Designing a nanobody against S-adenosylmethionine:tRNA-ribosyltransferase-isomerase

The target was S-adenosylmethionine:tRNA-ribosyltransferase-isomerase from Rhodanobacteraceae, possibly one domain of it.

Target sequence: MIRRADPPRQIPVFMVQLPDDELSDTIRACVLQMLGARGTGTTIDIHDAARSVALRIGCDWRDLMRPLRTVATTMIEAGILDATQGEAAVDIRHARGPVRLRLREAAPAWPD

Starting nanobody, numbered sequentially along the chain: EVQLVESGGGLVQAGGSLRLSCVASGIDIGEEGVAWYRQPPGNERDWVATIYLRDVVYADSVKGRFTVSRDNAKNTLYLQMNSLEPEDTATYYCWDYKSRIWGQGTLVTVSS

In silico complex, binder last:
Amino acid sequence: MIRRADPPRQIPVFMVQLPDDELSDTIRACVLQMLGARGTGTTIDIHDAARSVALRIGCDWRDLMRPLRTVATTMIEAGILDATQGEAAVDIRHARGPVRLRLREAAPAWPD
Amino acid sequence: EVQLVESGGGLVQAGGSLRLSCVASGIDIGEEGVAWYRQPPGNERDWVATIYLRDVVYADSVKGRFTVSRDNAKNTLYLQMNSLEPEDTATYYCWDYKSRIWGQGTLVTVSS
């Protein structure tokens, strides 16, 4: 991406002209909405999340993989999400290939 | 120490409204991922809604009828419940994702 003289900043990771904060907010909202629709016991594929965001903002989903992994990492650190490959927990920032995300289950289910 | 205290439950007729509160201490409710769950009599605890930063996601069964909000100055999360149905009868809990702490719950009974 060529830096332009008139705009005050360059969006660092993709062709769509969104501020980083707005892109992060959009990714977070889409991920939460997809997980809410599936319930807390199910997972979504990270590539399906990227495709959903890409449809919303009109870009190539492959360009969203790095920012998606960054946002997902912050949500995992906040305790909102779990990430896995198969049954193994993964560091989403370094994993290659398909990763599944879910809302962290409230476990144990019996607070009484 | 993290504590969450729910209140505002009671008996209400179908079609009615009720507002629940969850007062937090030991955390900043504005920075945390927090959820509302409910446990119908004799059933498992079901996810109702999650709030994280400015995003809220709802279970399909409550979407359009329930609204989550918070008052950061009072460190309090709210659940506004409208158009209540007998199926909404449950003990309602708030839950902090990061600390994994539950509140004690508040009972909502919706009569026919």
């Amino acid at each position: 991406m060529i830096r332009r003289a008139d705009p005050p900043r360059q969006i660092p990771v993709f062709m769509v002209q969104l501020p980083d904060d707005e892109l992060s907010d959009t990714i977070r909202a889409c991920v939460l909405q997809m997980l809410g629709a599936r319930g807390t016991g199910t997972t979504i594929d990270i590539h399906d999340a990227a495709r959903s965001v890409a449809l919303r903002i009109g870009c190539d989903w492959r360009d969203l993989m790095r920012p998606l992994r960054t946002v997902a990492t912050t949500m995992i650190e906040a305790g909102i999400l779990d990430a896995t490959q198969g049954e193994a927990a993964v560091d989403i920032r370094h994993a290659r290939g398909p990763v599944r995300l879910r809302l962290r289950e409230a476990a144990p289910a019996w607070p009484d | 120490e993290v504590q969450l205290v729910e209140s505002g439950g009671g008996l209400v007729q179908a079609g009615g409204s009720l507002r629940l509160s969850c007062v937090a201490s030991g955390i900043d409710i504005g920075e945390e991922g927090v959820a509302w769950y409910r446990q119908p009599p004799g059933n498992e605890r079901d996810w109702v809604a999650t709030i994280y930063l400015r995003d809220v996601v709802y279970a399909d069964s409550v979407k359009g009828r329930f609204t989550v909000s918070r008052d950061n100055a009072k460190n309090t999360l709210y659940l506004q419940m409208n158009s209540l149905e007998p199926e909404d009868t449950a003990t309602y809990y708030c839950w902090d994702y990061k600390s994994r702490i539950w509140g004690q719950g508040t009972l909502v009974t919706v009569s026919s």

Every structure and outcome here reflects a computational prediction, not a laboratory measurement.

1. With D55→S in CDR2 and Y97→F in CDR3, the mutant was, by the model's reckoning, a weaker binder than the starting design. Serine touched target R28 and hydrogen-bonded to the backbone of target A29, but lacked aspartate's salt bridge to R28. Phenylalanine kept tyrosine's packing against target G79 and I80, so the lost charge pair seemed the likelier cost.

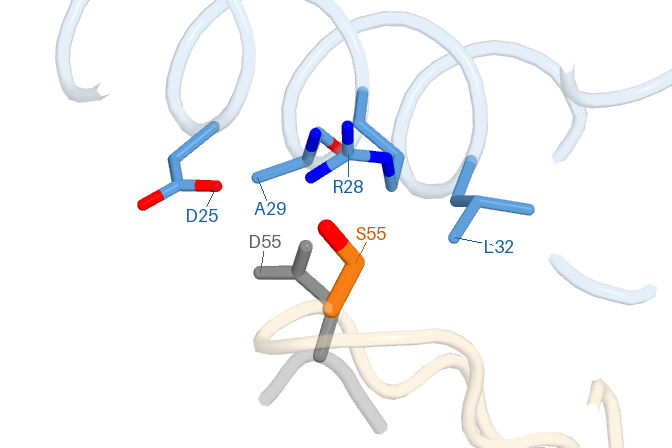
D55→S near target D25, R28, A29 and L32, with the old side chain gray, the new one orange and target residues blue. Throughout, dashed lines are the polar contacts of just the one model drawn; a bond that most other predictions lack is treated as absent in the text.

2. With G33→R in CDR1 and Y52→W in CDR2, predicted binding was greatly diminished, and the binder could not be placed reliably. Binder G33 had only grazed target I80, while Y52 had rested against target R28, A78 and I80. Larger side chains may have crowded this patch.

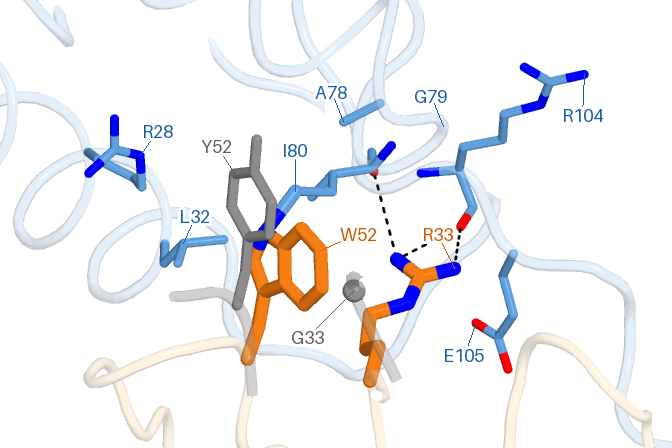
Y52→W and G33→R, with target R28, A78, G79 and I80.

3. After R54→K in CDR2 and S99→N in CDR3, the binder was predicted to bind more tightly, and both replacements were kept. Lysine preserved the salt bridge to target D25 and added packing against it, while binder D55 gained contact with target L32. Position 99 made no lasting contact before or after. A better CDR2 fit was plausible, although neither replacement was tested alone.

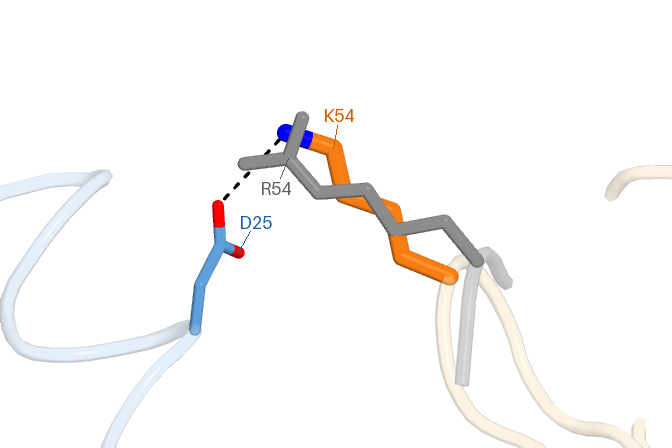
R54→K beside target D25.

4. For V34→L in CDR1 and V57→I in CDR2, the prediction was tighter binding than the best design so far, and both were carried forward. Isoleucine retained valine's contacts with target L32 and G36 and also reached L103, suggesting that its extra carbon filled a hydrophobic gap. Binder K98 gained a backbone hydrogen bond with target A78. Neither residue at position 34 engaged the target consistently, but an indirect contribution remained possible.

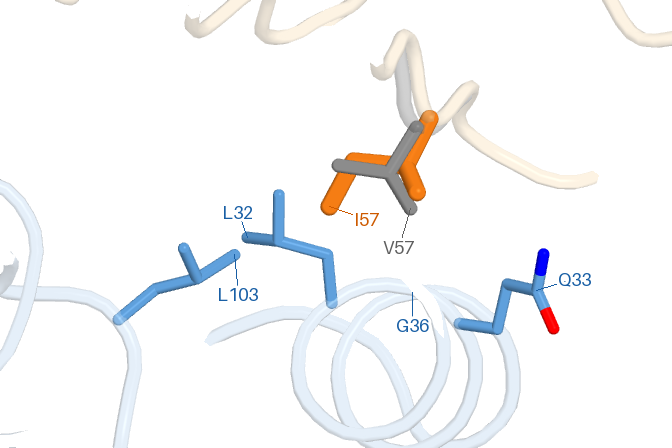
V57→I among target L32, Q33, G36 and L103.

5. The mutant carrying K54→Y and, in CDR3, R100→G was modelled as a weaker binder than the best design so far. Tyrosine gave up the salt bridge to target D25 and only brushed target R28. Glycine removed a positive charge unfavorably close to target R104, but also lost the packing there and a hydrogen bond to the backbone of target E105. Either replacement could have been responsible.

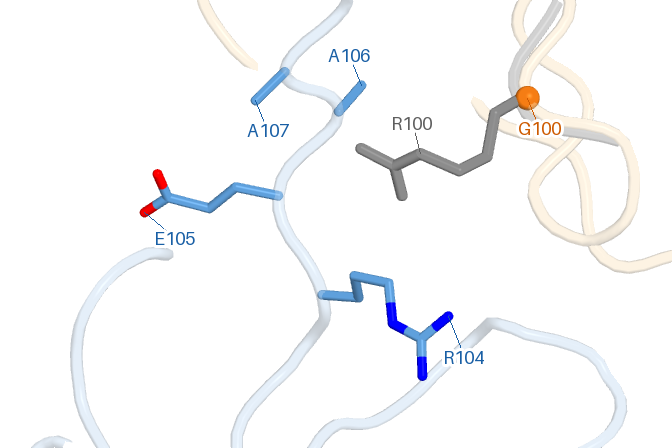
R100→G near target R104, E105, A106 and A107.

6. In the presence of Y52→W and Y97→D, computed binding fell sharply. The two tyrosines had covered target R28, A78, G79 and I80. The binder now adopted a different pose, with W52 against target D48, R51 and S52, and D97 against target L55. The move suggested that added bulk, added charge or both suited the original site poorly.

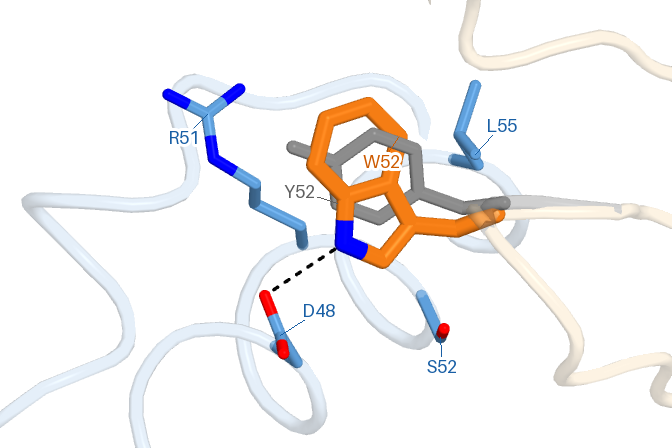
Y52→W near target D48, R51, S52 and L55, with the old binder laid onto the new pose.

7. After D55→Y and R100→Y, the binder was expected to bind more loosely. Y55 hydrogen-bonded to target D25 but gave up the salt bridge to target R28. Y100 kept the hydrogen bond to the backbone of target E105 and packed against target R104 and A107. Elsewhere, binder Y52 lost contact with target R28, and binder K98 lost its backbone bond. The new contacts apparently did not repay these losses.

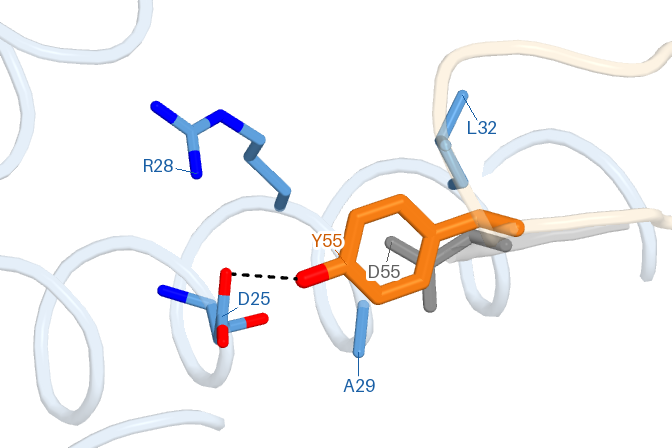
D55→Y beside target D25, R28, A29 and L32.

8. For G33→A and I57→V, the computed outcome was much looser binding than the best design so far. Alanine pressed against target I80, which glycine had scarcely reached. Valine touched target L32 and Q33 but lost G36 and L103, and the salt bridge from binder D55 to target R28 disappeared. Even a methyl group at position 33 may have displaced the interface, though its effect was not isolated.

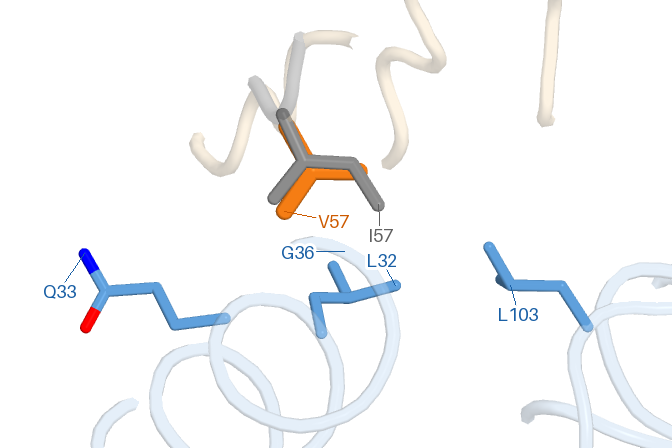
I57→V with target L32, Q33, G36 and L103.

9. By the model's estimate, K54→R with I57→V made a weaker binder than the best design so far. Both replacements restored starting residues. Arginine kept the salt bridge to target D25 without lysine's packing, and valine no longer reached target L103. Preserving charge and hydrophobic character was apparently not enough when side-chain shape changed.

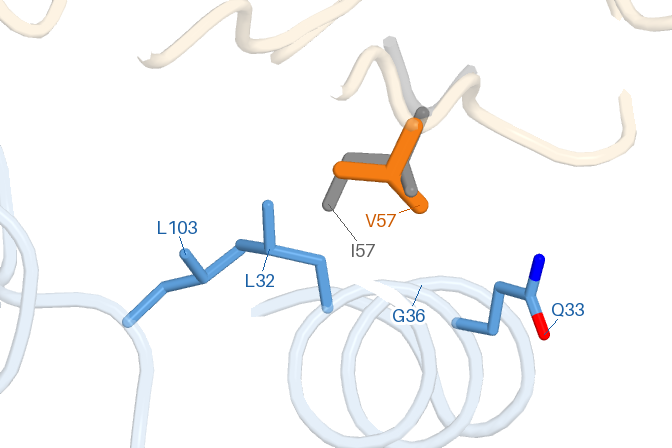
I57→V near target L32, Q33, G36 and L103.

10. With Y97→W and K98→Q in CDR3, modelled binding appeared greatly reduced. Tryptophan extended beyond target G79 and I80 to R104, E105 and A106, and glutamine kept the backbone bond to target A78. However, binder W47 lost target T40, binder I57 lost target G36, and binder W102 lost its hydrogen bond to the backbone of target A107. The local gains may have come at the expense of the overall fit.

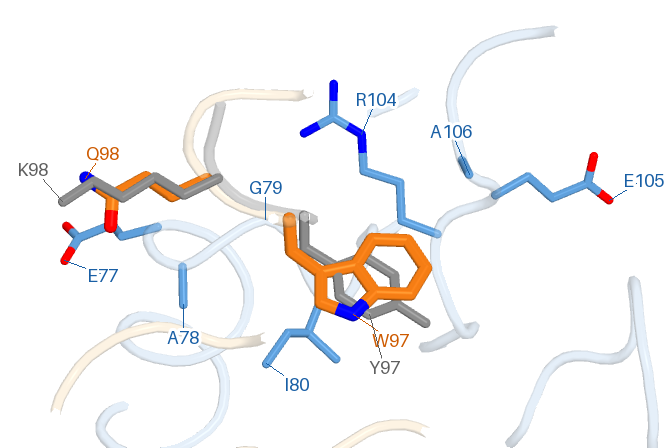
Y97→W and K98→Q near target A78, G79, I80, R104, E105 and A106.

11. After G33→L and Y97→I, the binder was predicted to bind far more loosely, and no dependable pose emerged. Both original residues had faced target I80. Leucine may have needed room that glycine did not, while isoleucine lacked tyrosine's flat ring.

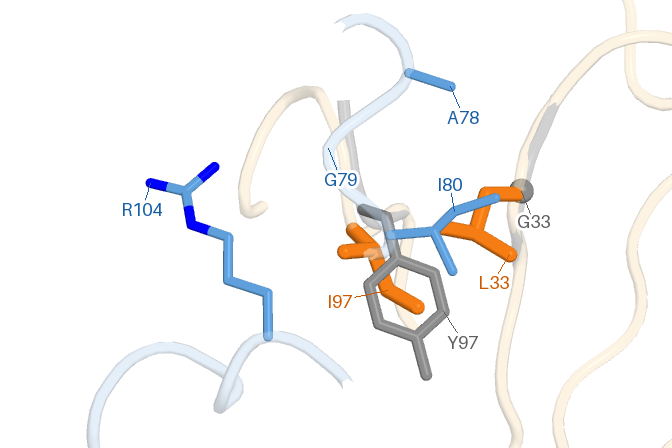
Y97→I and G33→L near target A78, G79, I80 and R104, with the mutant laid onto the earlier design's pose.

12. For Y52→H and R100→S, the prediction was much weaker binding than the best design so far. Histidine retained contact with target I80 but lost R28 and A78, and binder D55 lost its salt bridge. Serine kept none of arginine's contacts with target R104 and E105. Both side chains were probably too short to do their predecessors' work.

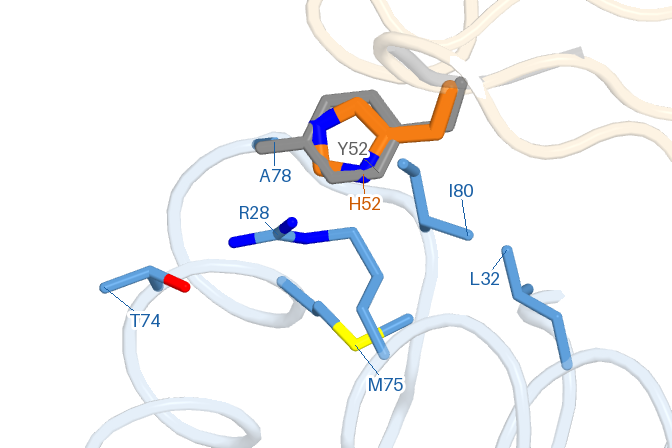
Y52→H among target R28, L32, M75, A78 and I80.

13. The K54→R and I57→N mutant was, in the model's view, a far weaker binder than the best design so far, and its placement was uncertain. Mutant 9 had carried the same arginine with valine at position 57 and had suffered less. That comparison suggested that a polar amide was poorly suited to the nonpolar patch formed by target L32, G36 and L103.

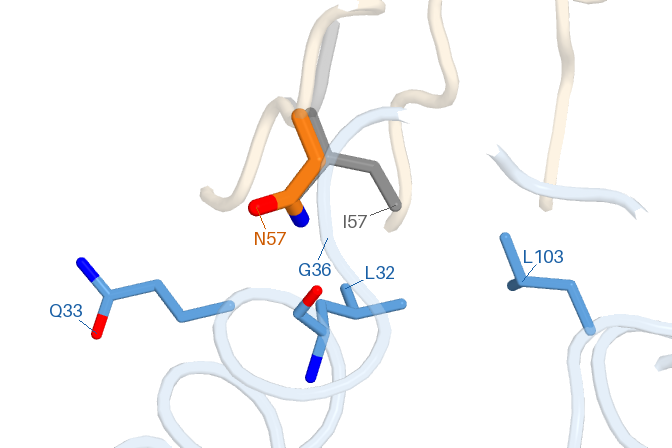
I57→N beside target L32, Q33, G36 and L103.

14. In the presence of L53→Y in CDR2 and Y97→N, predicted binding was diminished. Position 53 still lay against target R28. Asparagine kept contact with target G79 and I80 and added a hydrogen bond to the G79 backbone. These local contacts did not explain the decline, but binder D55 again lost its salt bridge to target R28, a possible indirect cost.

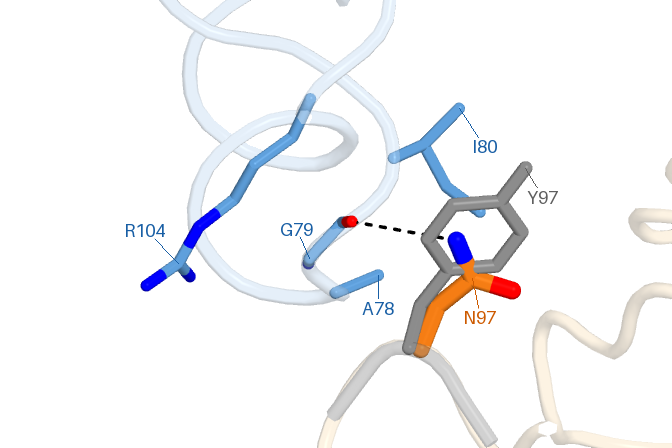
Y97→N near target A78, G79, I80 and R104.

15. After Y52→I and I57→V, the binder was expected to bind much more loosely, and the model could not settle on a pose. Valine had already fallen short of target L103 in earlier mutants. Branched isoleucine probably also failed to span target R28, A78 and I80 as the tyrosine ring had.

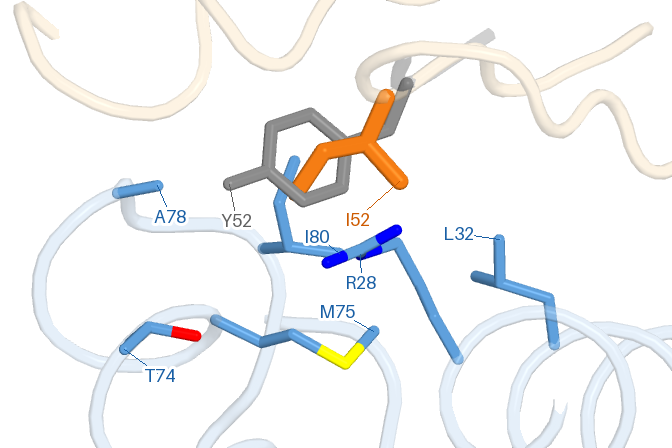
Y52→I with target R28, L32, M75, A78 and I80.

16. For I57→T and R100→F, modelled binding was far looser than for the best design so far. Threonine hydrogen-bonded to the backbone of target L32 but lost target L103. Phenylalanine stayed against target R104 without the bond to E105, and binder K98 lost its backbone bond to target A78. A new polar contact and relief from charge repulsion apparently could not offset these losses.

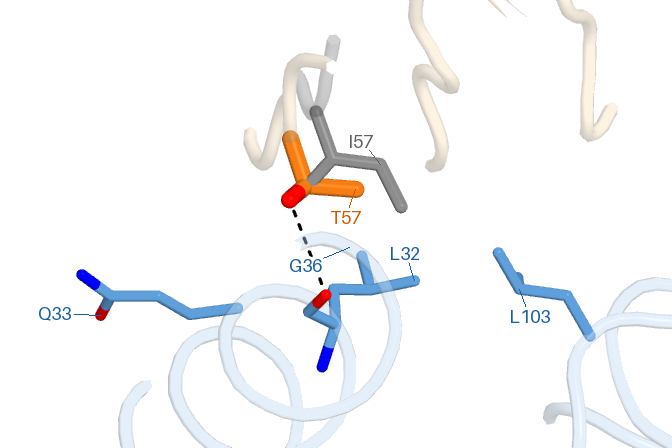
I57→T among target L32, Q33, G36 and L103.

17. By the model's reckoning, Y52→G with D55→G gave a far weaker binder than the best design so far, with no trustworthy pose. The glycines removed both the ring that had met target R28, A78 and I80 and the carboxylate that had paired with R28. They may also have made CDR2 more flexible.

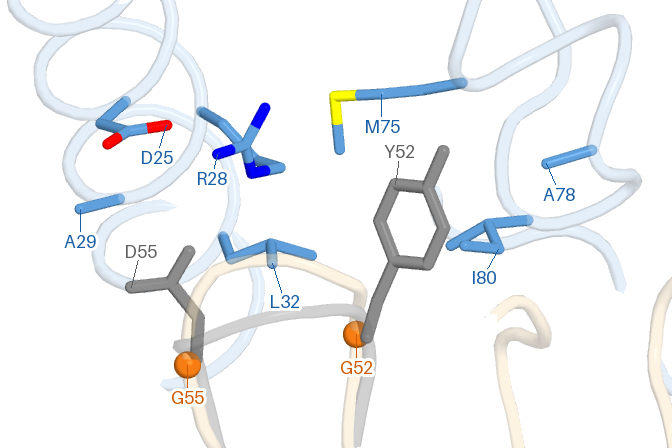
Y52→G and D55→G near target R28, A29, L32, A78 and I80, with the mutant laid onto the earlier design's pose.

The best design overall was mutant 4, which carried V34→L, R54→K, V57→I and S99→N. It was predicted to bind far better than the starting nanobody, through a confidently modelled interface.

Final sequence: EVQLVESGGGLVQAGGSLRLSCVASGIDIGEEGLAWYRQPPGNERDWVATIYLKDVIYADSVKGRFTVSRDNAKNTLYLQMNSLEPEDTATYYCWDYKNRIWGQGTLVTVSS

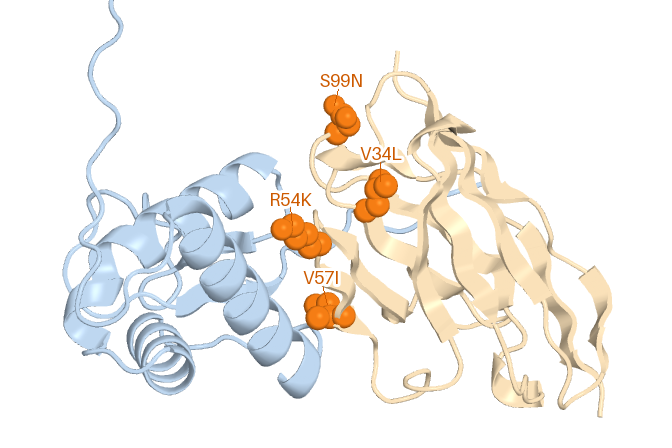
The final complex, with the target pale blue, the binder pale orange and side chains that differ from the start as orange spheres.

Against this target, the predictions favored a CDR2 that combined complementary charges with close packing: lysine at 54 for target D25, aspartate at 55 for target R28, tyrosine at 52 across target R28, A78 and I80, and isoleucine at 57 reaching from target L32 to L103. In CDR3 they favored keeping tyrosine at 97 against target G79 and I80, the backbone bond from K98 to target A78, and arginine at 100 despite nearby target R104. Binder W95 and framework residues Y37, R45, W47 and W102 made further contacts, mostly between target L103 and A109, but were never varied.

The predictions disfavored mutants that enlarged binder G33, replaced either contact tyrosine, broke the salt bridges, or put a smaller or polar side chain at 57. Because replacements came in pairs, these preferences remained inferences. New local contacts were generally a poor trade when they cost established ones elsewhere.